Interviewer: The target is a DUF1090 domain-containing protein from Betaproteobacteria: MKRLVSRLLLSFGSMLTATLPLDAAYAADPCLQQRQAILEQIDQAKRHGNENRIAGLNRALREQEAHCTPESLRKKREQDVAEAREEVAERERELQEAKREGRDADKIAKREAKLKEAQEELAQAQKALGT

The starting design is a 70-residue minibinder: DNAKTQIKVAYTIIEQPIDSLLSAINKEEAAAKGAGDPRALRAVRKLKRKVRRIRRKIKRLYRQLMAALQ

Where do they meet?

Designer: Binder helix 1 lies along the target's A37, I38, Q41 and A60. Helix 2 presents arginines and lysine to an acidic surface including target D80, E83, E87 and E121. Every structure and outcome here is a computed prediction, with nothing measured. Each mutant is compared with the template, the best design so far.

Interviewer: Do the binder replacements K8I and R52I leave binding intact?

Designer: Yes, and predicted binding improves, so this becomes the template. K8 has no stable contact, whereas I8 rests against target Q33, Q34 and A37. I52 gives up arginine's salt bridges to target E83 and E86 but still leans on E83, and binder R53 gains a bridge to target E87. Added nonpolar contact may help, though neither replacement is tested alone.

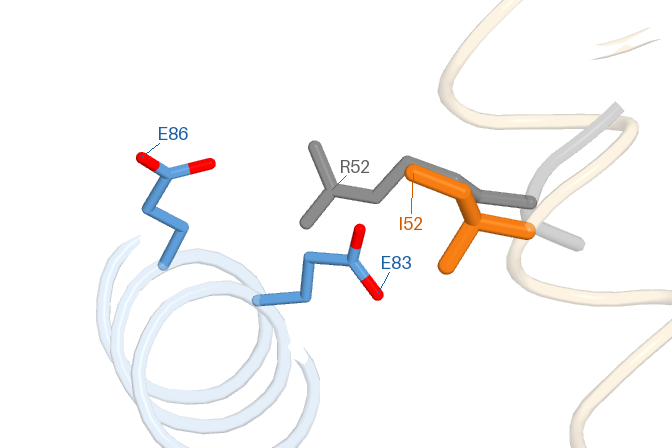
R52I beside target E83 and E86, with the old side chain gray, the new one orange and target residues blue. Only one of the repeated predictions is pictured each time, with dashes for its possible hydrogen bonds; the discussion ignores those that don't recur across predictions.

Interviewer: Would a T12N, I13K mutant bind less well than that template?

Designer: Yes, less well in the prediction. N12 gains contact with target Q34, but K13 only grazes A60, where isoleucine sits snugly. Binder Q16 also loses its hydrogen bond to that alanine's backbone. Lysine may suit this nonpolar spot poorly.

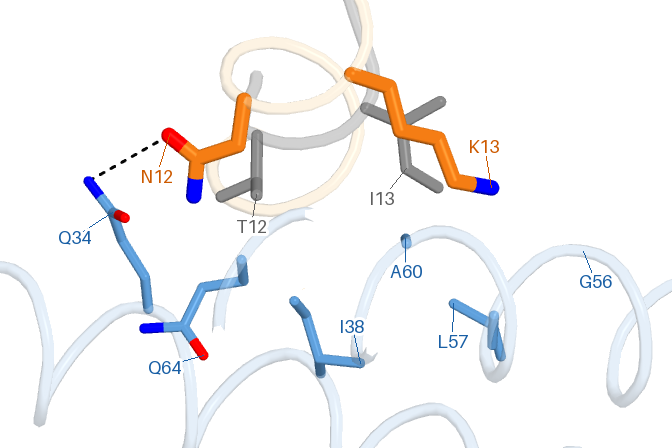
T12N and I13K with target Q34, I38, A60 and Q64.

Interviewer: Does K4R make the binder less effective?

Designer: No, it is predicted to be equally effective. Lysine has no lasting contact and arginine merely brushes target Q33, so the template stays.

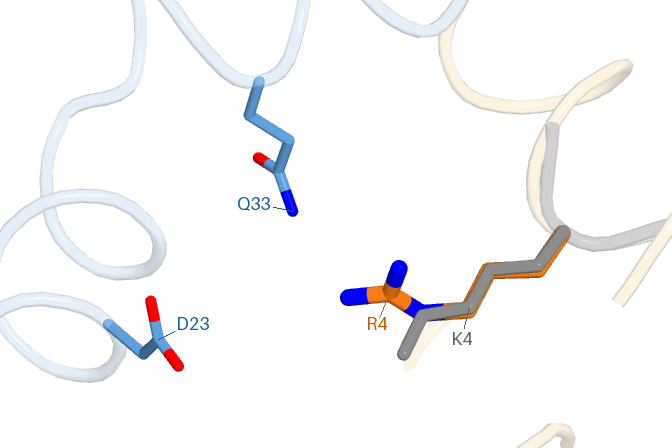
K4R with target D23 and Q33.

Interviewer: Do R53E and Y62F make it stickier?

Designer: No, less sticky, the model says. R53 forms a salt bridge with target E87, despite the positive R91 nearby. Glutamate loses that contact and may be repelled by the surrounding acids. Position 62 stays off the target either way, which points to R53E without proving it.

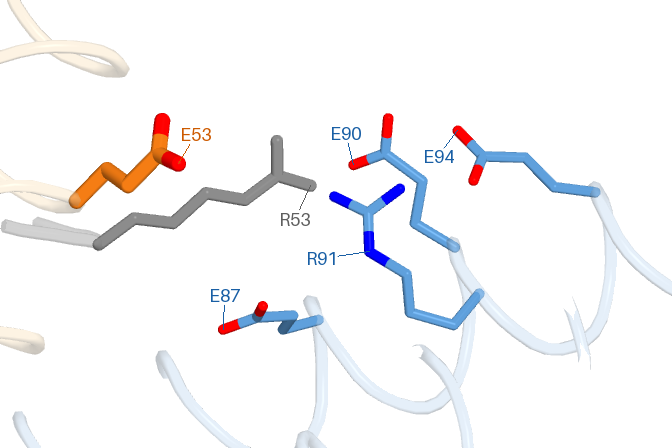
R53E with target E87, E90, R91 and E94.

Interviewer: Up, down or flat for R56N with R60P?

Designer: Down, as predicted binding goes. N56 moves from grazing target E83, A84 and E87 to touching E121, while P60 loses arginine's salt bridges to E117 and E121. Proline also lacks the backbone hydrogen a helix needs, so it may distort helix 2.

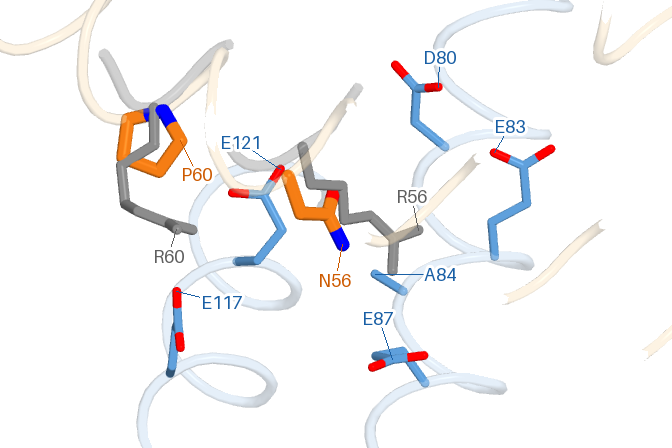
R56N and R60P with target E83, A84, E87, E117 and E121.

Interviewer: Before I order T12Y, does it hurt binding?

Designer: No, it is predicted to be neutral. Threonine hardly reaches target Q34, I38 and Q64; tyrosine lies against them and hydrogen-bonds to Q64's backbone. But binder Q16 loses its bond to target A60, perhaps offsetting the gain. The template stands.

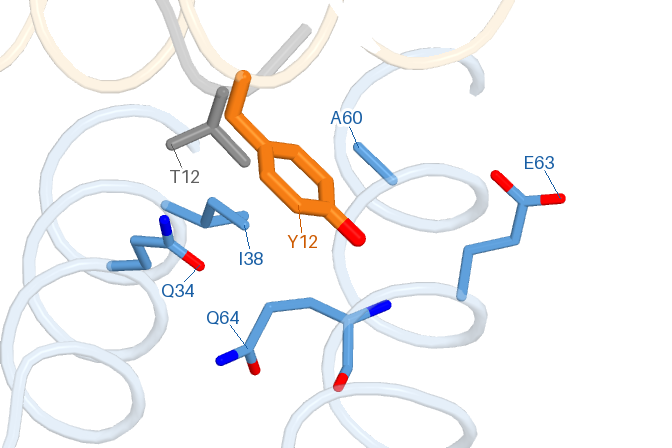
T12Y with target Q34, I38, A60 and Q64.

Interviewer: Does binding survive R49Y with I52H?

Designer: Yes, essentially untouched in the model, and neither is kept. Y49 trades arginine's contact with target E90 for hydrogen bonds to E87 and R91. H52 leans on E83 as isoleucine does, and binder R63 loses its bridge to target E121. The exchanges seem to even out.

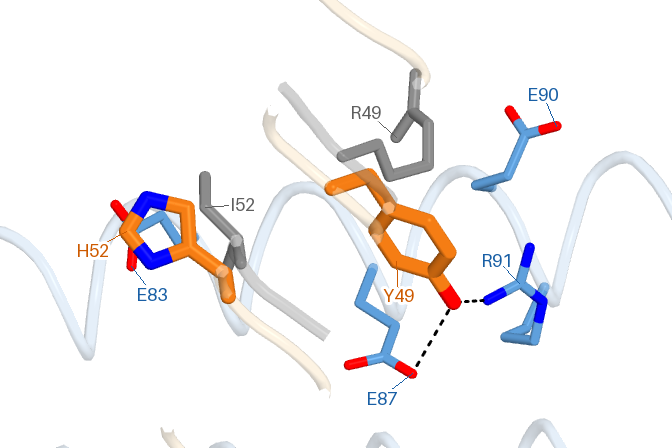
R49Y and I52H with target E83, E87, E90 and R91.

Interviewer: Would the R56F mutant bind less well?

Designer: No, it is expected to bind better, and becomes the template. Where arginine only skims the surface, the ring settles against target E83, A84, E87 and E121. Alanine and the glutamates' carbon stems probably offer a nonpolar seat amid the charges. Binder R53 also gains a bridge to target E94, while binder R60 loses its bridge to E121.

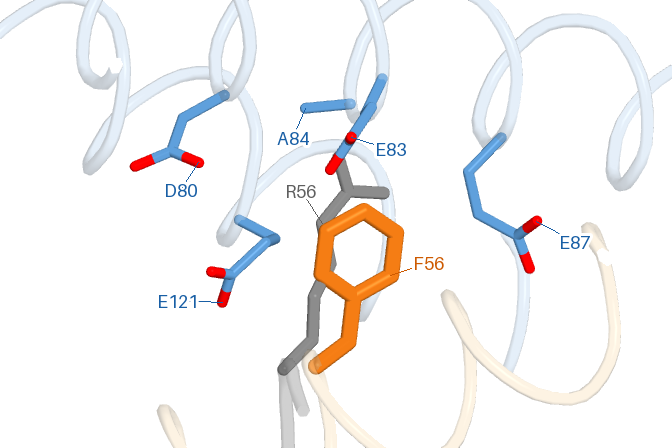
R56F with target E83, A84, E87 and E121.

Interviewer: Do N26Y and F56H make it less effective?

Designer: No, more effective by prediction, and both enter the template. N26 has no steady partner, but Y26 rests on target E83 and hydrogen-bonds to it. H56 keeps a ring against A84, E87 and E121, giving up E83. Binder K48 also gains a bridge to target E86. The credit belongs to the pair.

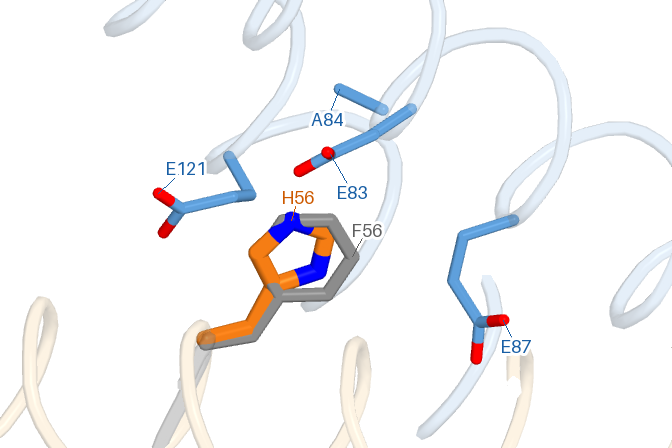
F56H with target E83, A84, E87 and E121.

Interviewer: Is an N2Q, V9A mutant stickier?

Designer: No, about equally sticky in the model, so the template holds. Q2 loses asparagine's hydrogen bond to target Q41. A9 also loses Q41 but keeps A37 and I38. Binder Q6 now touches Q41, possibly compensating.

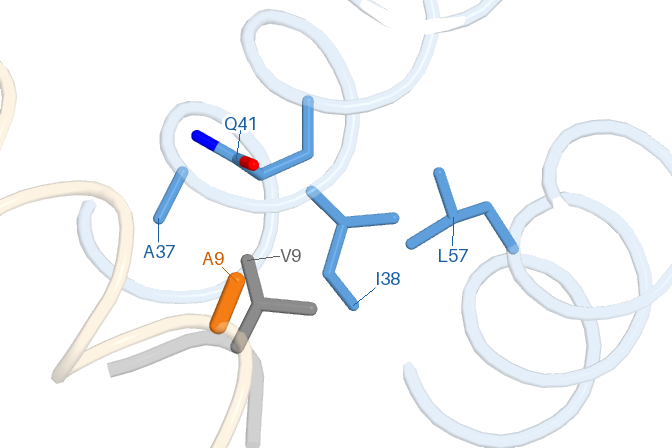
V9A with target A37, I38, Q41 and L57.

Interviewer: And T5S with V9A: up, down or flat?

Designer: Flat, computationally, and not kept. Serine retains threonine's contact with target A37 and hydrogen bond to E40, adding a bond to Q41. A9 again lets go of Q41 as binder Q6 reaches it. Smaller side chains seem tolerated here.

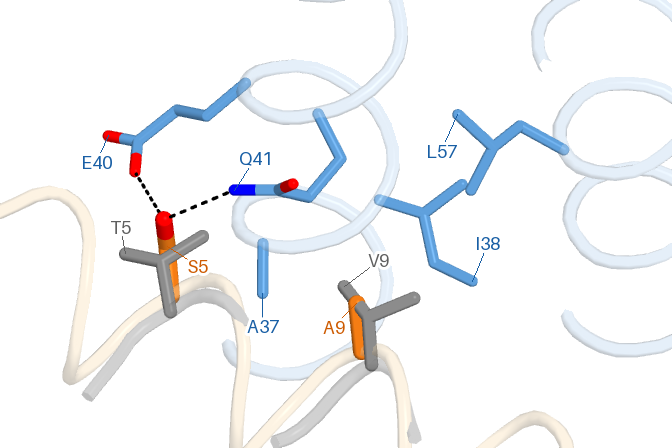
T5S and V9A with target A37, I38, E40 and Q41.

Interviewer: Would T12V hurt binding?

Designer: No, the prediction is neutral, leaving the template unchanged. Valine has nearly threonine's shape and touches target Q34 just as it does, so the hydroxyl appears dispensable.

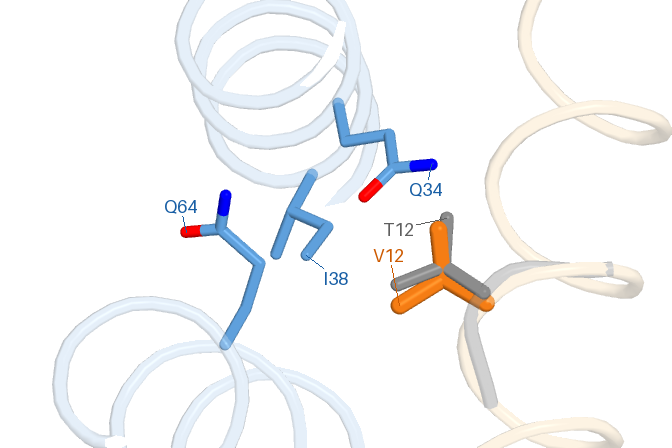
T12V with target Q34, I38 and Q64.

Interviewer: Do K48R and R53Q leave binding intact?

Designer: No, they impair predicted binding. R48 preserves the salt bridge to target E86. Q53 still touches E87, but being neutral it loses arginine's bridges to E87 and E94, and binder R49 loses its bridge to target E90. As with R53E, removing the positive charge is the likely cost, though again it is not isolated.

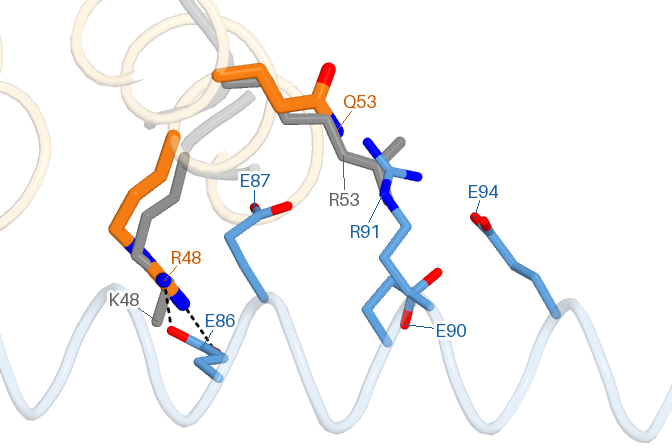
K48R and R53Q with target E86, E87, E90, R91 and E94.

Interviewer: Would V9A with R60K bind less well?

Designer: No, about as well in the model, so neither is adopted. A9 once more keeps target A37 and I38, leaving Q41 to binder Q6. In this template R60 only brushes target E117, and lysine does likewise.

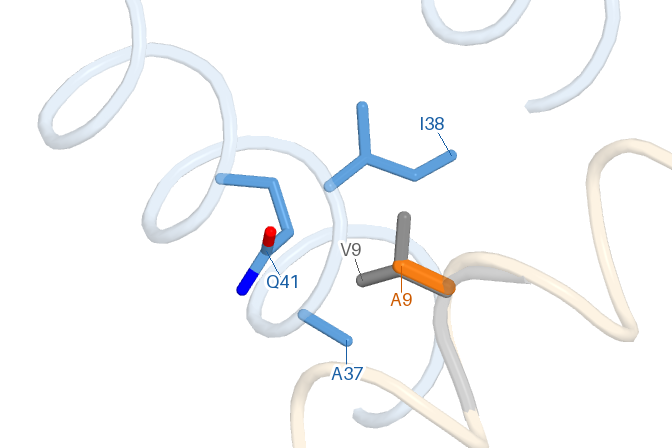
V9A with target A37, I38 and Q41, the old binder overlaid on the new pose.

Interviewer: Is T5S alone less effective?

Designer: No, it is computed to be equally effective, and the template stays. Serine still touches target A37 and E40, and its hydrogen bond moves from E40 to Q41. Threonine's methyl group seems to add little.

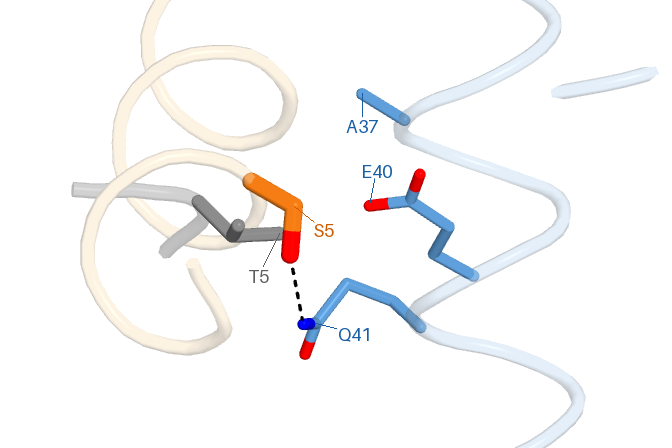
T5S with target A37, E40 and Q41.

Interviewer: Do T5I and R63A make the binder stickier?

Designer: No, it is predicted to be far less sticky. I5 touches target A37, E40 and Q41, but has no hydroxyl to bond with E40. A63 loses both arginine's salt bridge to E121 and its contact with Q124. Binder H56 also slips off target A84, though binder R60 regains E121. Either replacement, or both, could be responsible.

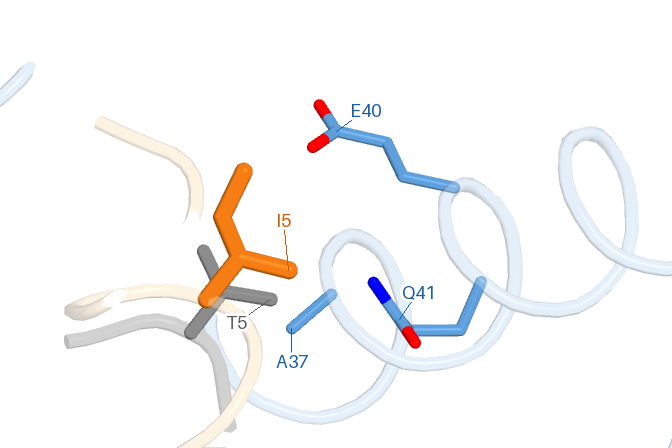
T5I with target A37, E40 and Q41.

Interviewer: Up, down or flat for Y26K with H56R?

Designer: Sharply down in the prediction. K26 swaps tyrosine's close fit and hydrogen bond for a salt bridge to target E83. R56 bridges to E87 but loses A84. Despite the matching charges, flexible chains seem poor substitutes for these rings, consistent with the gain from R56F.

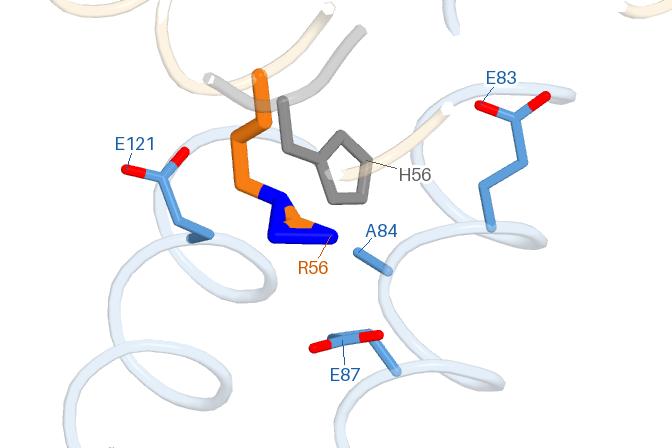
H56R with target E83, A84, E87 and E121.

Interviewer: Which design comes out best?

Designer: The template carrying K8I, N26Y, R52I and R56H, predicted with a confident interface to bind far better than the start: DNAKTQIIVAYTIIEQPIDSLLSAIYKEEAAAKGAGDPRALRAVRKLKRKVIRIRHKIKRLYRQLMAALQ

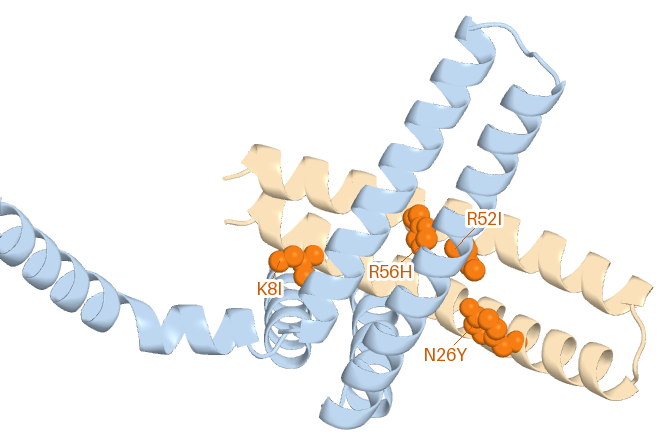
The final complex, with the target pale blue, the binder pale orange and side chains differing from the start as orange spheres.

Interviewer: So what does this target want?

Designer: The predictions favor close-fitting side chains supported by particular salt bridges, although much of the evidence comes from paired replacements. On binder helix 1, that means isoleucine at 8 and 13, against target A37 and A60 respectively, a small hydroxyl side chain at 5 near E40 and Q41, and tyrosine at 26 on E83. Binder positions 4, 9 and 12 allow some variation.

On helix 2, they favor a ring at 56 over target A84, isoleucine or perhaps histidine at 52 on E83, and arginines at 53 and 63, reaching E87 and E94, and E121, respectively. They argue against removing those arginines, putting proline in the helix, or placing long positive side chains at 13, 26 or 56, even where an acidic partner is within reach.